# Reshaping a minibinder against 3-sulfinopropanoyl-CoA desulfinase

The target is bacterial 3-sulfinopropanoyl-CoA desulfinase: MLGGLELGRINVAARGAGIAEGALKMAVDYAQERETFGQPISQHQAVQLKLANMATRVEASKLLVGSAANKFDSGERCDMEAGMAKYFASEAGVFCSQEAMRIFGGYSYSTEYEIERFYRDAMLMCIGEGTNELQQLIIAKQLLERNKG

The starting minibinder is: KIKELIGIAYDFGRDGGDSPSFSLFFFLLQLVYHARVKKKKKGDDDDDSADDEAIISFLFSLFDYYIDNAKNKRDKRTYKRYKRRIKRFLRAA

In silico complex, binder last:
């Protein structure tokens, strides 16, 4: 029913999830191309764990965005779900771009400007459509209201 | 519906679009989408069509600016692809 705020939050969440996936893809491609000690760095377990954490957050972000979008389209109340999607996906964008920078920063100079742009854009997603702290308060208020008993 | 708009936003983030410029662009696109959804729901044809067309024209002018000022060929190709997707979205809406 309410249009503007939830739609904007879901939109920011979608962009955040996209940023997270873009950072992950860059890191995956780089890790398979860059070699140290005679093998691609994708063979190092420390890098594999970083990629796994990034991939998991990308998937979780996509699911939260999809869930909020479905509730919005159905006309259901979705302020909590929009808040969850915005909060989680914007943080996923920051996390994934930071981890990607760590993978690049030790091993490649040439891609630095692109991954830095992902990080700056992720930070904007944390600020836009209300701060993440505001989203957390909205989530808590709705969680408590929905569980009064 | 909103899933198409959300998909476009997702893809802009994934492809490294300039978020401040695209935030304005997406805000205007959401206004057009909301106006068209309201019209279809009411079955109303109306005087708001001229305003929608002006907003759409401004959106495409803005998007062409980003295509012309893209910093490399990959970005230019990406922005052209998104222009086509947005045209398709607006026709379906």
């Amino acid at each position: 029913m309410l249009g503007g705020l939830e739609l904007g939050r879901i939109n920011v969440a979608a962009r955040g999830a996209g940023i997270a996936e873009g950072a992950l893809k860059m890191a995956v491609d780089y890790a398979q191309e860059r070699e140290t000690f005679g093998q691609p760095i994708s063979q190092h377990q420390a890098v594999q764990l970083k990629l796994a954490n990034m991939a998991t957050r990308v998937e979780a972000s996509k699911l939260l965005v999809g869930s909020a979008a479905n509730k919005f389209d159905s006309g259901e109340r979705c302020d909590m779900e929009a808040g969850m999607a915005k909060y989680f996906a914007s943080e996923a964008g920051v996390f994934c771009s930071q981890e990607a920078m760590r993978i690049f920063g030790g091993y490649s100079y040439s891609t630095e400007y692109e991954i830095e742009r992902f990080y700056r854009d992720a930070m904007l997603m944390c600020i836009g459509e209300g701060t993440n702290e505001l989203q957390q308060l909205i989530i808590a208020k709705q969680l408590l209201e929905r569980n009064k008993g | 519906k909103i899933k198409e708009l959300i998909g476009i936003a997702y893809d802009f983030g994934r492809d490294g679009g300039d978020s401040p410029s695209f935030s304005l662009f997406f805000f205007l696109l959401q206004l057009v989408y909301h106006a068209r959804v309201k019209k279809k729901k009411k079955g109303d044809d109306d005087d708001d069509s001229a305003d929608d067309e002006a907003i759409i024209s401004f959106l495409f002018s803005l998007f062409d600016y980003y295509i012309d000022n893209a910093k490399n060929k990959r970005d230019k190709r990406t922005y052209k692809r998104y222009k086509r997707r947005i045209k398709r979205f607006l026709r379906a809406a």

All structures and changes in binding described here are computed, not measured.

## The binder's loop and first helix

The first step makes S19D/K71N in the starting binder, our running best. Its loop residue S19 rests against target D121, while K71 has no lasting contact with the target. On this prediction, the pair would leave binding about the same, so neither substitution is kept. Binder D19 only grazes target D121, N71 makes no contact, and binder L5 settles against target L7. The new acid may escape a charge penalty by staying clear of its acidic neighbour.

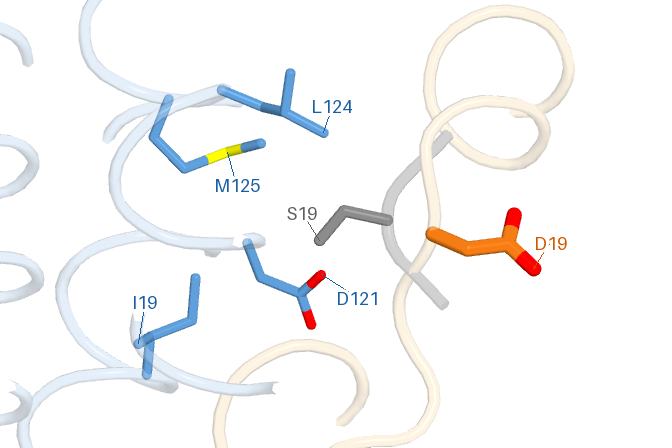
S19D beside target I19, D121, L124 and M125, with the old side chain gray, the new one orange and target residues blue. Dashes in these pictures mark polar contacts in a single prediction; the text goes by what most predictions agree on, which may be fewer bonds.

Next comes I2F/L5E/I6M, all in the first helix. Binder I2 lies against target L7, A69, F72 and D73, binder L5 brushes target L7, and binder I6 meets target I10, N11 and A14. Carrying these substitutions, the binder is expected to attach less firmly, and they are dropped. The model finds no reliable placement for it. Altered shapes or the new charge could disturb this largely nonpolar patch, but no one substitution can be blamed.

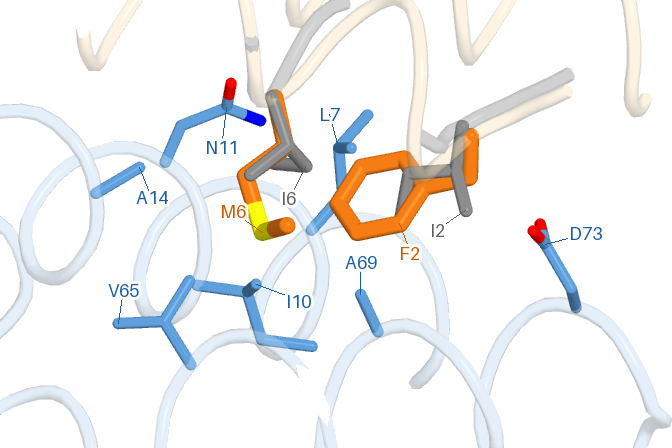
I2F and I6M near target L7, I10, N11, A14, V65, A69 and D73.

The following step, L5I/G17E, changes two lightly engaged binder residues: L5 brushes target L7, and G17 in the loop brushes target D121. Here predicted binding gets worse, and the running best stands. The bound arrangement is again uncertain, so contacts offer no explanation. The loop may need glycine's flexibility, though L5I could also be responsible.

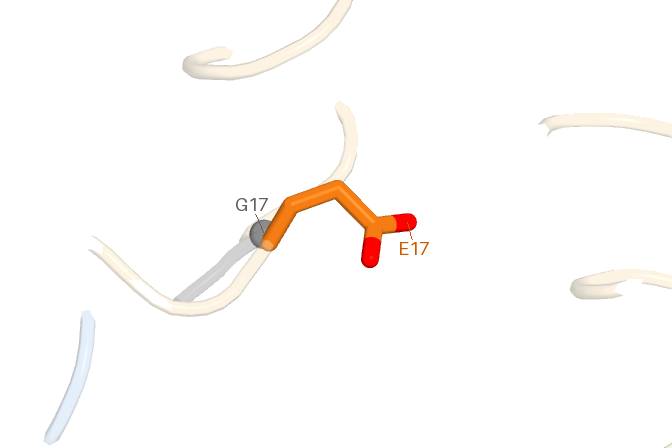
G17E, with no target residue near enough to draw.

I6T alone then alters the binder side chain that meets target I10, N11 and A14. On this prediction, it would make binding little different, and it is not kept. The smaller, more polar threonine only skims those same residues, suggesting that close packing here is not essential.

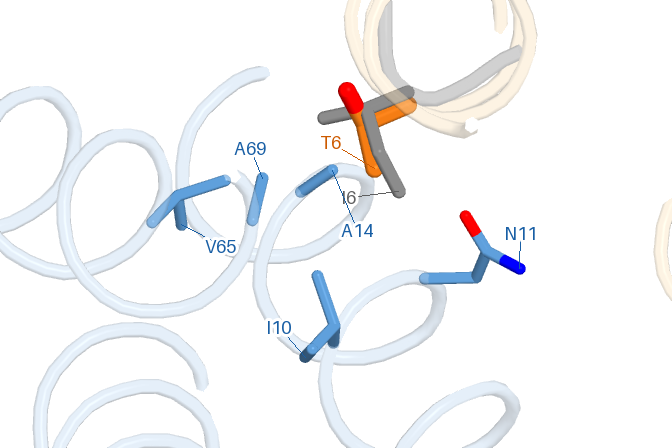
I6T among target I10, N11, A14, V65 and A69.

## The loop and second helix

S19A removes the hydroxyl from the binder serine that rests against target D121. Carrying it, the binder is predicted to attach more firmly, and this design becomes the running best. Binder A19 keeps the contact and adds a backbone hydrogen bond to target D121, while binder D75 gains a salt bridge with target R117. Since aspartate brought no gain here, a small nonpolar side chain may be what lets the backbone settle into place.

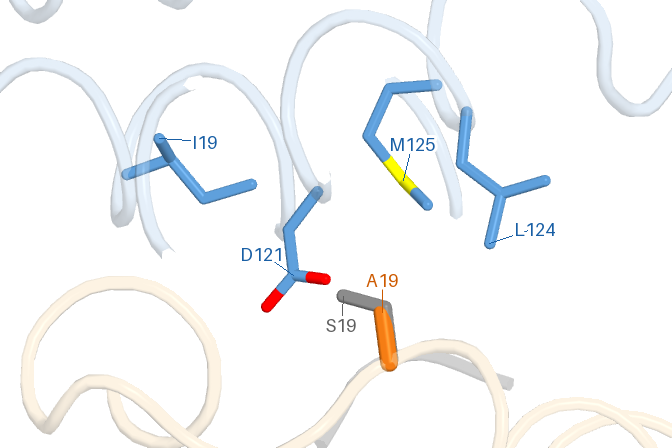
S19A near target I19, D121, L124 and M125.

The next step is F26Y/K42E. In the running best, binder F26 lightly touches target N11 and R15, and binder K42 makes no consistent contact. With this pair, modelled binding gets worse, so it is discarded. Binder Y26 leans on target N11 and hydrogen-bonds to it, but binder Q30 loses its own bond to that residue; E42 stays off the target. The tyrosine may simply displace an existing partner, although its effect is not isolated.

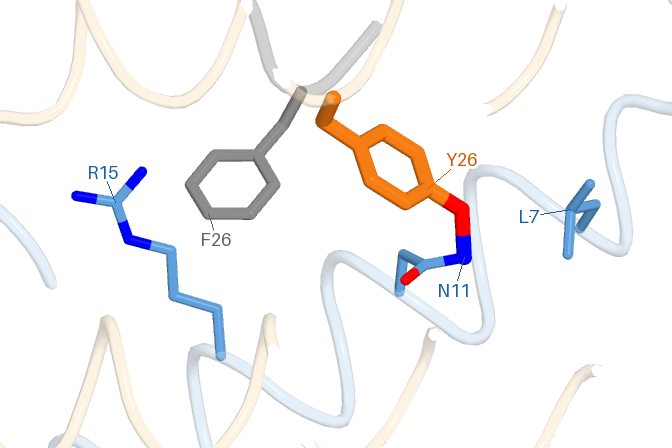
F26Y beside target L7, N11 and R15.

D15N neutralizes a binder aspartate at the end of the first helix that just reaches target F118. On this prediction, it would make binding much weaker, and the aspartate stays. No trustworthy complex emerges, and so slight a contact does not explain the loss. The charge may help hold the binder's local shape or complement nearby target arginines.

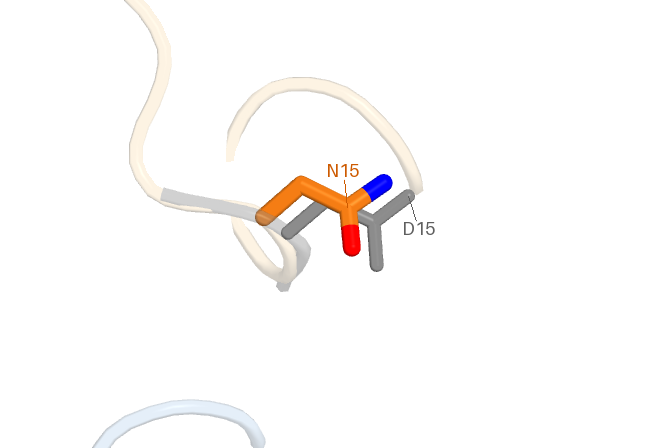
D15N, with no target residue within drawing range.

F22L replaces a ring in the binder's second helix that grazes target R15. Carrying it, the binder is expected to hold less firmly, and it is set aside. Yet binder L22 sits closer against target R15, binder F26 gains contact with target N11, and binder D18 no longer crowds the like-charged target D121. These contacts do not account for the result; perhaps the ring supports the binder's own fold.

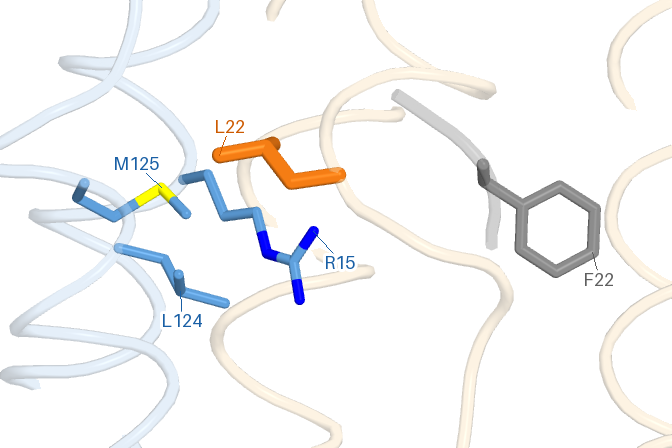
F22L near target R15, L124 and M125, with the old binder overlaid on the new pose.

## Across both helices and the loop between them

Y10I/D18H/K42E comes next. Binder Y10 spans target A14, A17, G18, E21 and K62, hydrogen-bonding to E21. Binder D18 sits near the like charge of target D121, and binder K42 is off the interface. With these three, predicted binding gets better, and all enter the running best.

Binder I10 now fits against the nonpolar target A14, A17 and V65. Binder H18 nestles among target I19, R117, F118 and D121 and hydrogen-bonds to D121, while E42 still makes no contact. Exchanging repulsion for a hydrogen bond is a plausible source of the gain, but the credit belongs to the group.

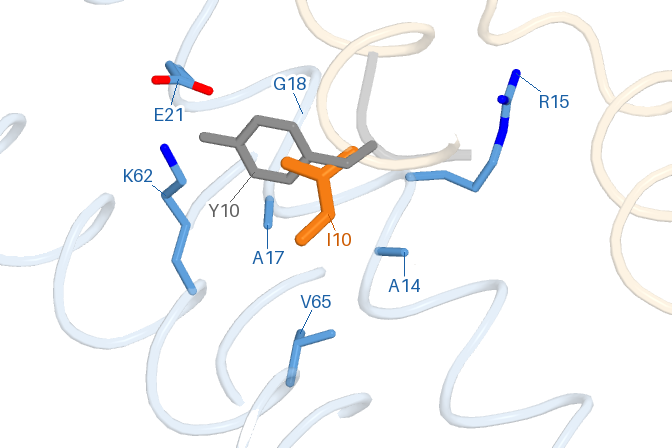
Y10I among target A14, R15, A17, G18, E21, K62 and V65.

The following step makes G16Y/F26L/H34Y. Binder G16 forms a backbone hydrogen bond to target R117, binder F26 brushes target N11, and binder H34 lies against target F72. On this prediction, the set would weaken binding, so it is not adopted. Binder Y16 retains the backbone bond, L26 loses touch with the target, and Y34 reaches target G3 as well as F72. Binder H18 shifts away from target I19 and R117 toward M125, which may mean that replacing the glycine distorts the loop.

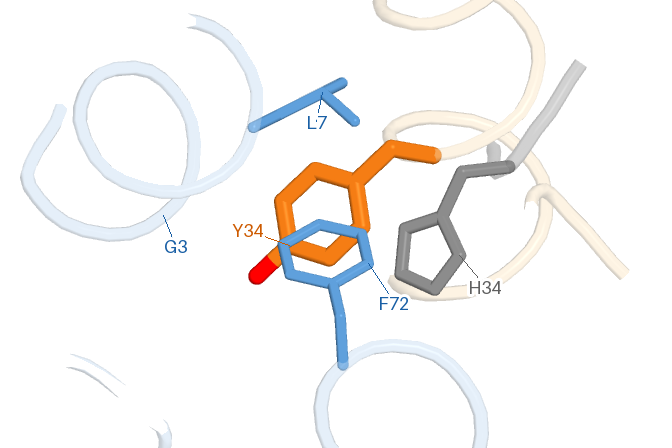
H34Y beside target G3, L7 and F72.

G13A/Q30E changes both helices. Binder G13 skims target G18, I19 and F118, while binder Q30 contacts target L7 and hydrogen-bonds to target N11. Carrying this pair, the binder is predicted to attach more firmly, making it the new running best. Binder A13 presses against target R15 and G18, and E30 preserves the glutamine's contacts. The added methyl group may fill a gap and steady the helix, though the glutamate's charge could contribute too.

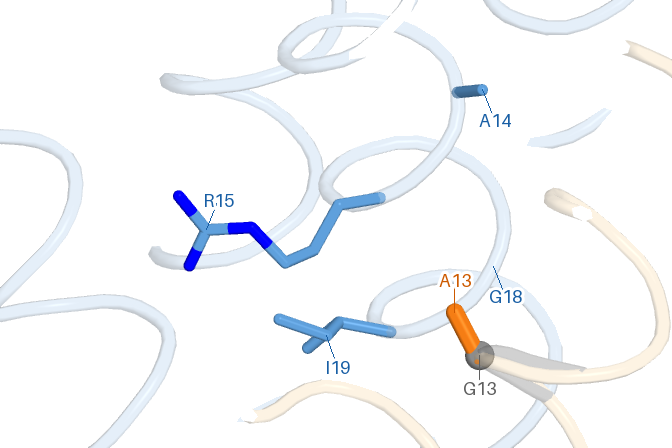
G13A near target A14, R15, G18 and I19.

Next is I6A/Y33F. Binder I6 now rests on target I10, and binder Y33 has no regular target partner. For this pair, computed binding gets worse, and the running best is unchanged. Binder A6 only grazes target I10, A14 and V65, and F33 stays out of contact. Binder F27 loses target G4, and binder E30 loses its hydrogen bond to target N11. Threonine was tolerated at position 6 earlier, so alanine may be too small, or the lost tyrosine hydroxyl may matter.

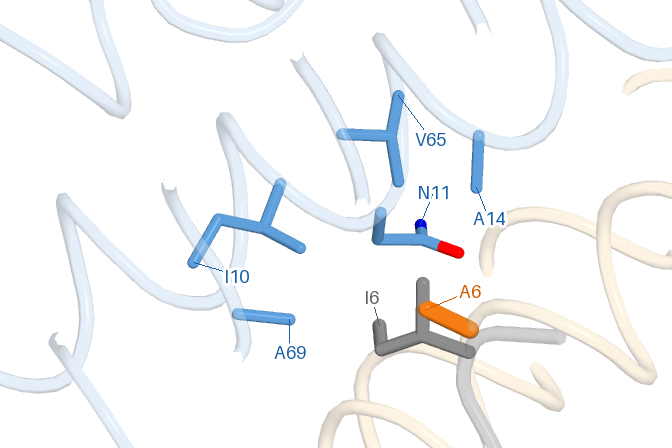
I6A among target I10, N11, A14, V65 and A69.

L5F/H34Y enlarges binder L5, by now clear of the target, and binder H34, which touches target F72. On this prediction, the pair would make binding weaker, and it is left behind. Neither new ring gains a partner. Although backbone hydrogen bonds appear elsewhere, the binder's I10 loses target A17, its H18 loses contact with target R15, and its E30 loses the bond to target N11. The extra bulk may shift the binder unhelpfully.

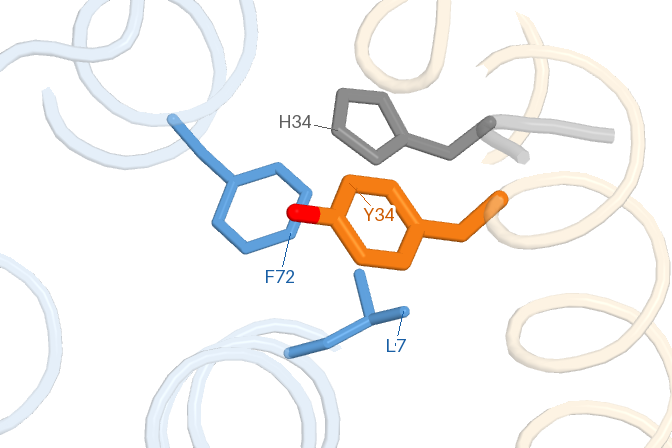
H34Y next to target L7 and F72.

H18R replaces the binder histidine that lies among target R15, I19, R117, F118 and D121 and hydrogen-bonds to D121. Carrying it, the binder is expected to attach far less firmly, so histidine stays. Binder R18 forms a salt bridge with target D121, but puts positive charge beside target R117 and loses contact with target R15, I19 and F118. Aspartate and arginine each meet a like charge here, which suggests why a compact, largely neutral ring suits the site.

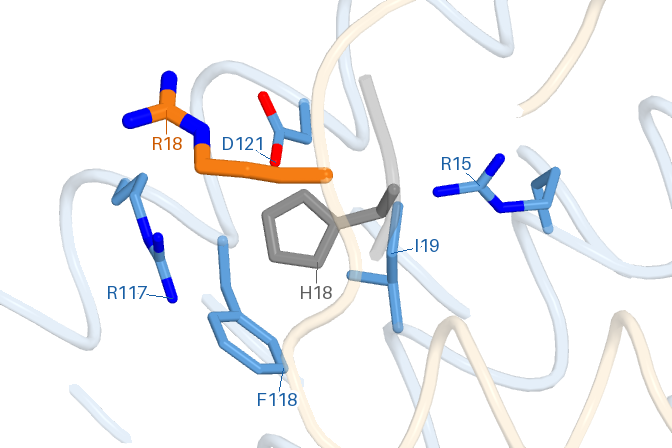
H18R among target R15, I19, R117, F118 and D121.

The next step is K3Q/I10L/F27V. Binder K3 contacts target A69 and N70, with a hydrogen bond to N70 and a backbone one to D73. Binder I10 meets target A14, A17 and V65, and binder F27 covers target G4, L7 and G8. With these three, predicted binding stays roughly where it was, and none is kept.

Binder Q3 loses target N70, binder L10 trades target V65 for G18 and K62, and binder V27 touches target N11 instead of the ring's partners. Binder E30 also loses its hydrogen bond to target N11, so that bond alone seems not to decide outcomes. Gains and losses may cancel.

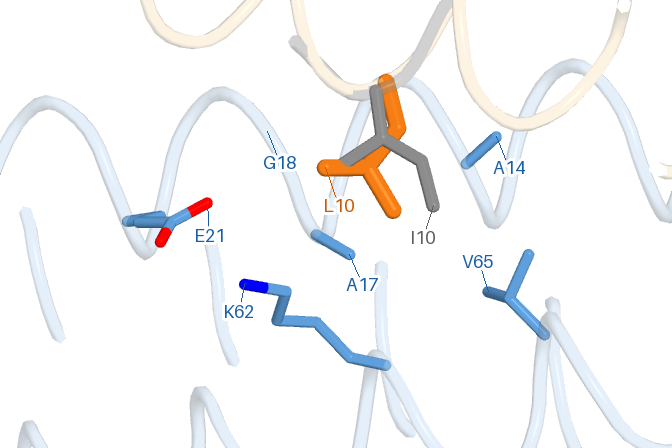
I10L near target A14, A17, G18, E21, K62 and V65.

## The whole interface

The best design overall carries Y10I/G13A/D18H/S19A/Q30E/K42E and is predicted, with a confidently modelled interface, to bind far better than the start: KIKELIGIAIDFARDGGHAPSFSLFFFLLELVYHARVKKKKEGDDDDDSADDEAIISFLFSLFDYYIDNAKNKRDKRTYKRYKRRIKRFLRAA

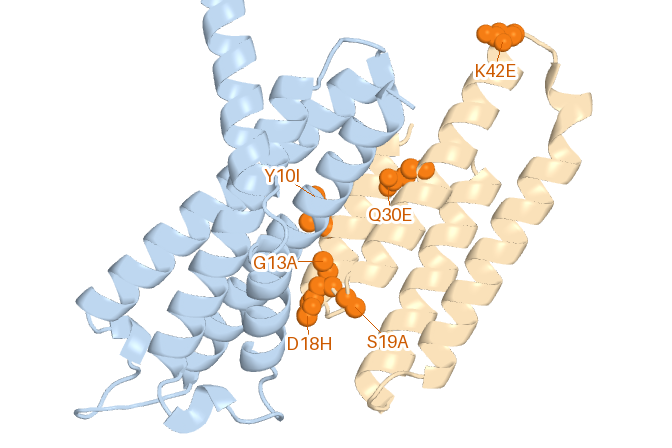
The final complex, with the target pale blue, the binder pale orange and side chains that differ from the start as orange spheres.

Along the binder's first helix, the predictions favor a nonpolar face: I2 against target F72, I6 against target I10, an aliphatic residue at 10 against target A14 and A17, and a small alanine at 13 against target R15 and G18. On the second helix, binder F27, E30 and L31 gather around target L7, with hydrogen bonds from binder E30 to target N11 and binder S23 to target R15. Binder R74 and D75 add salt bridges to target E114 and R117, respectively.

In the binder's loop, the predictions favor histidine at 18, able to hydrogen-bond amid the opposing charges of target R117 and D121, followed by alanine at 19. They argue most strongly against arginine at binder position 18 or asparagine in place of binder D15, and also favor keeping binder F22. Replacing the loop glycines or putting tyrosine at 26 or 34 looks unpromising, though those substitutions are only tested alongside others.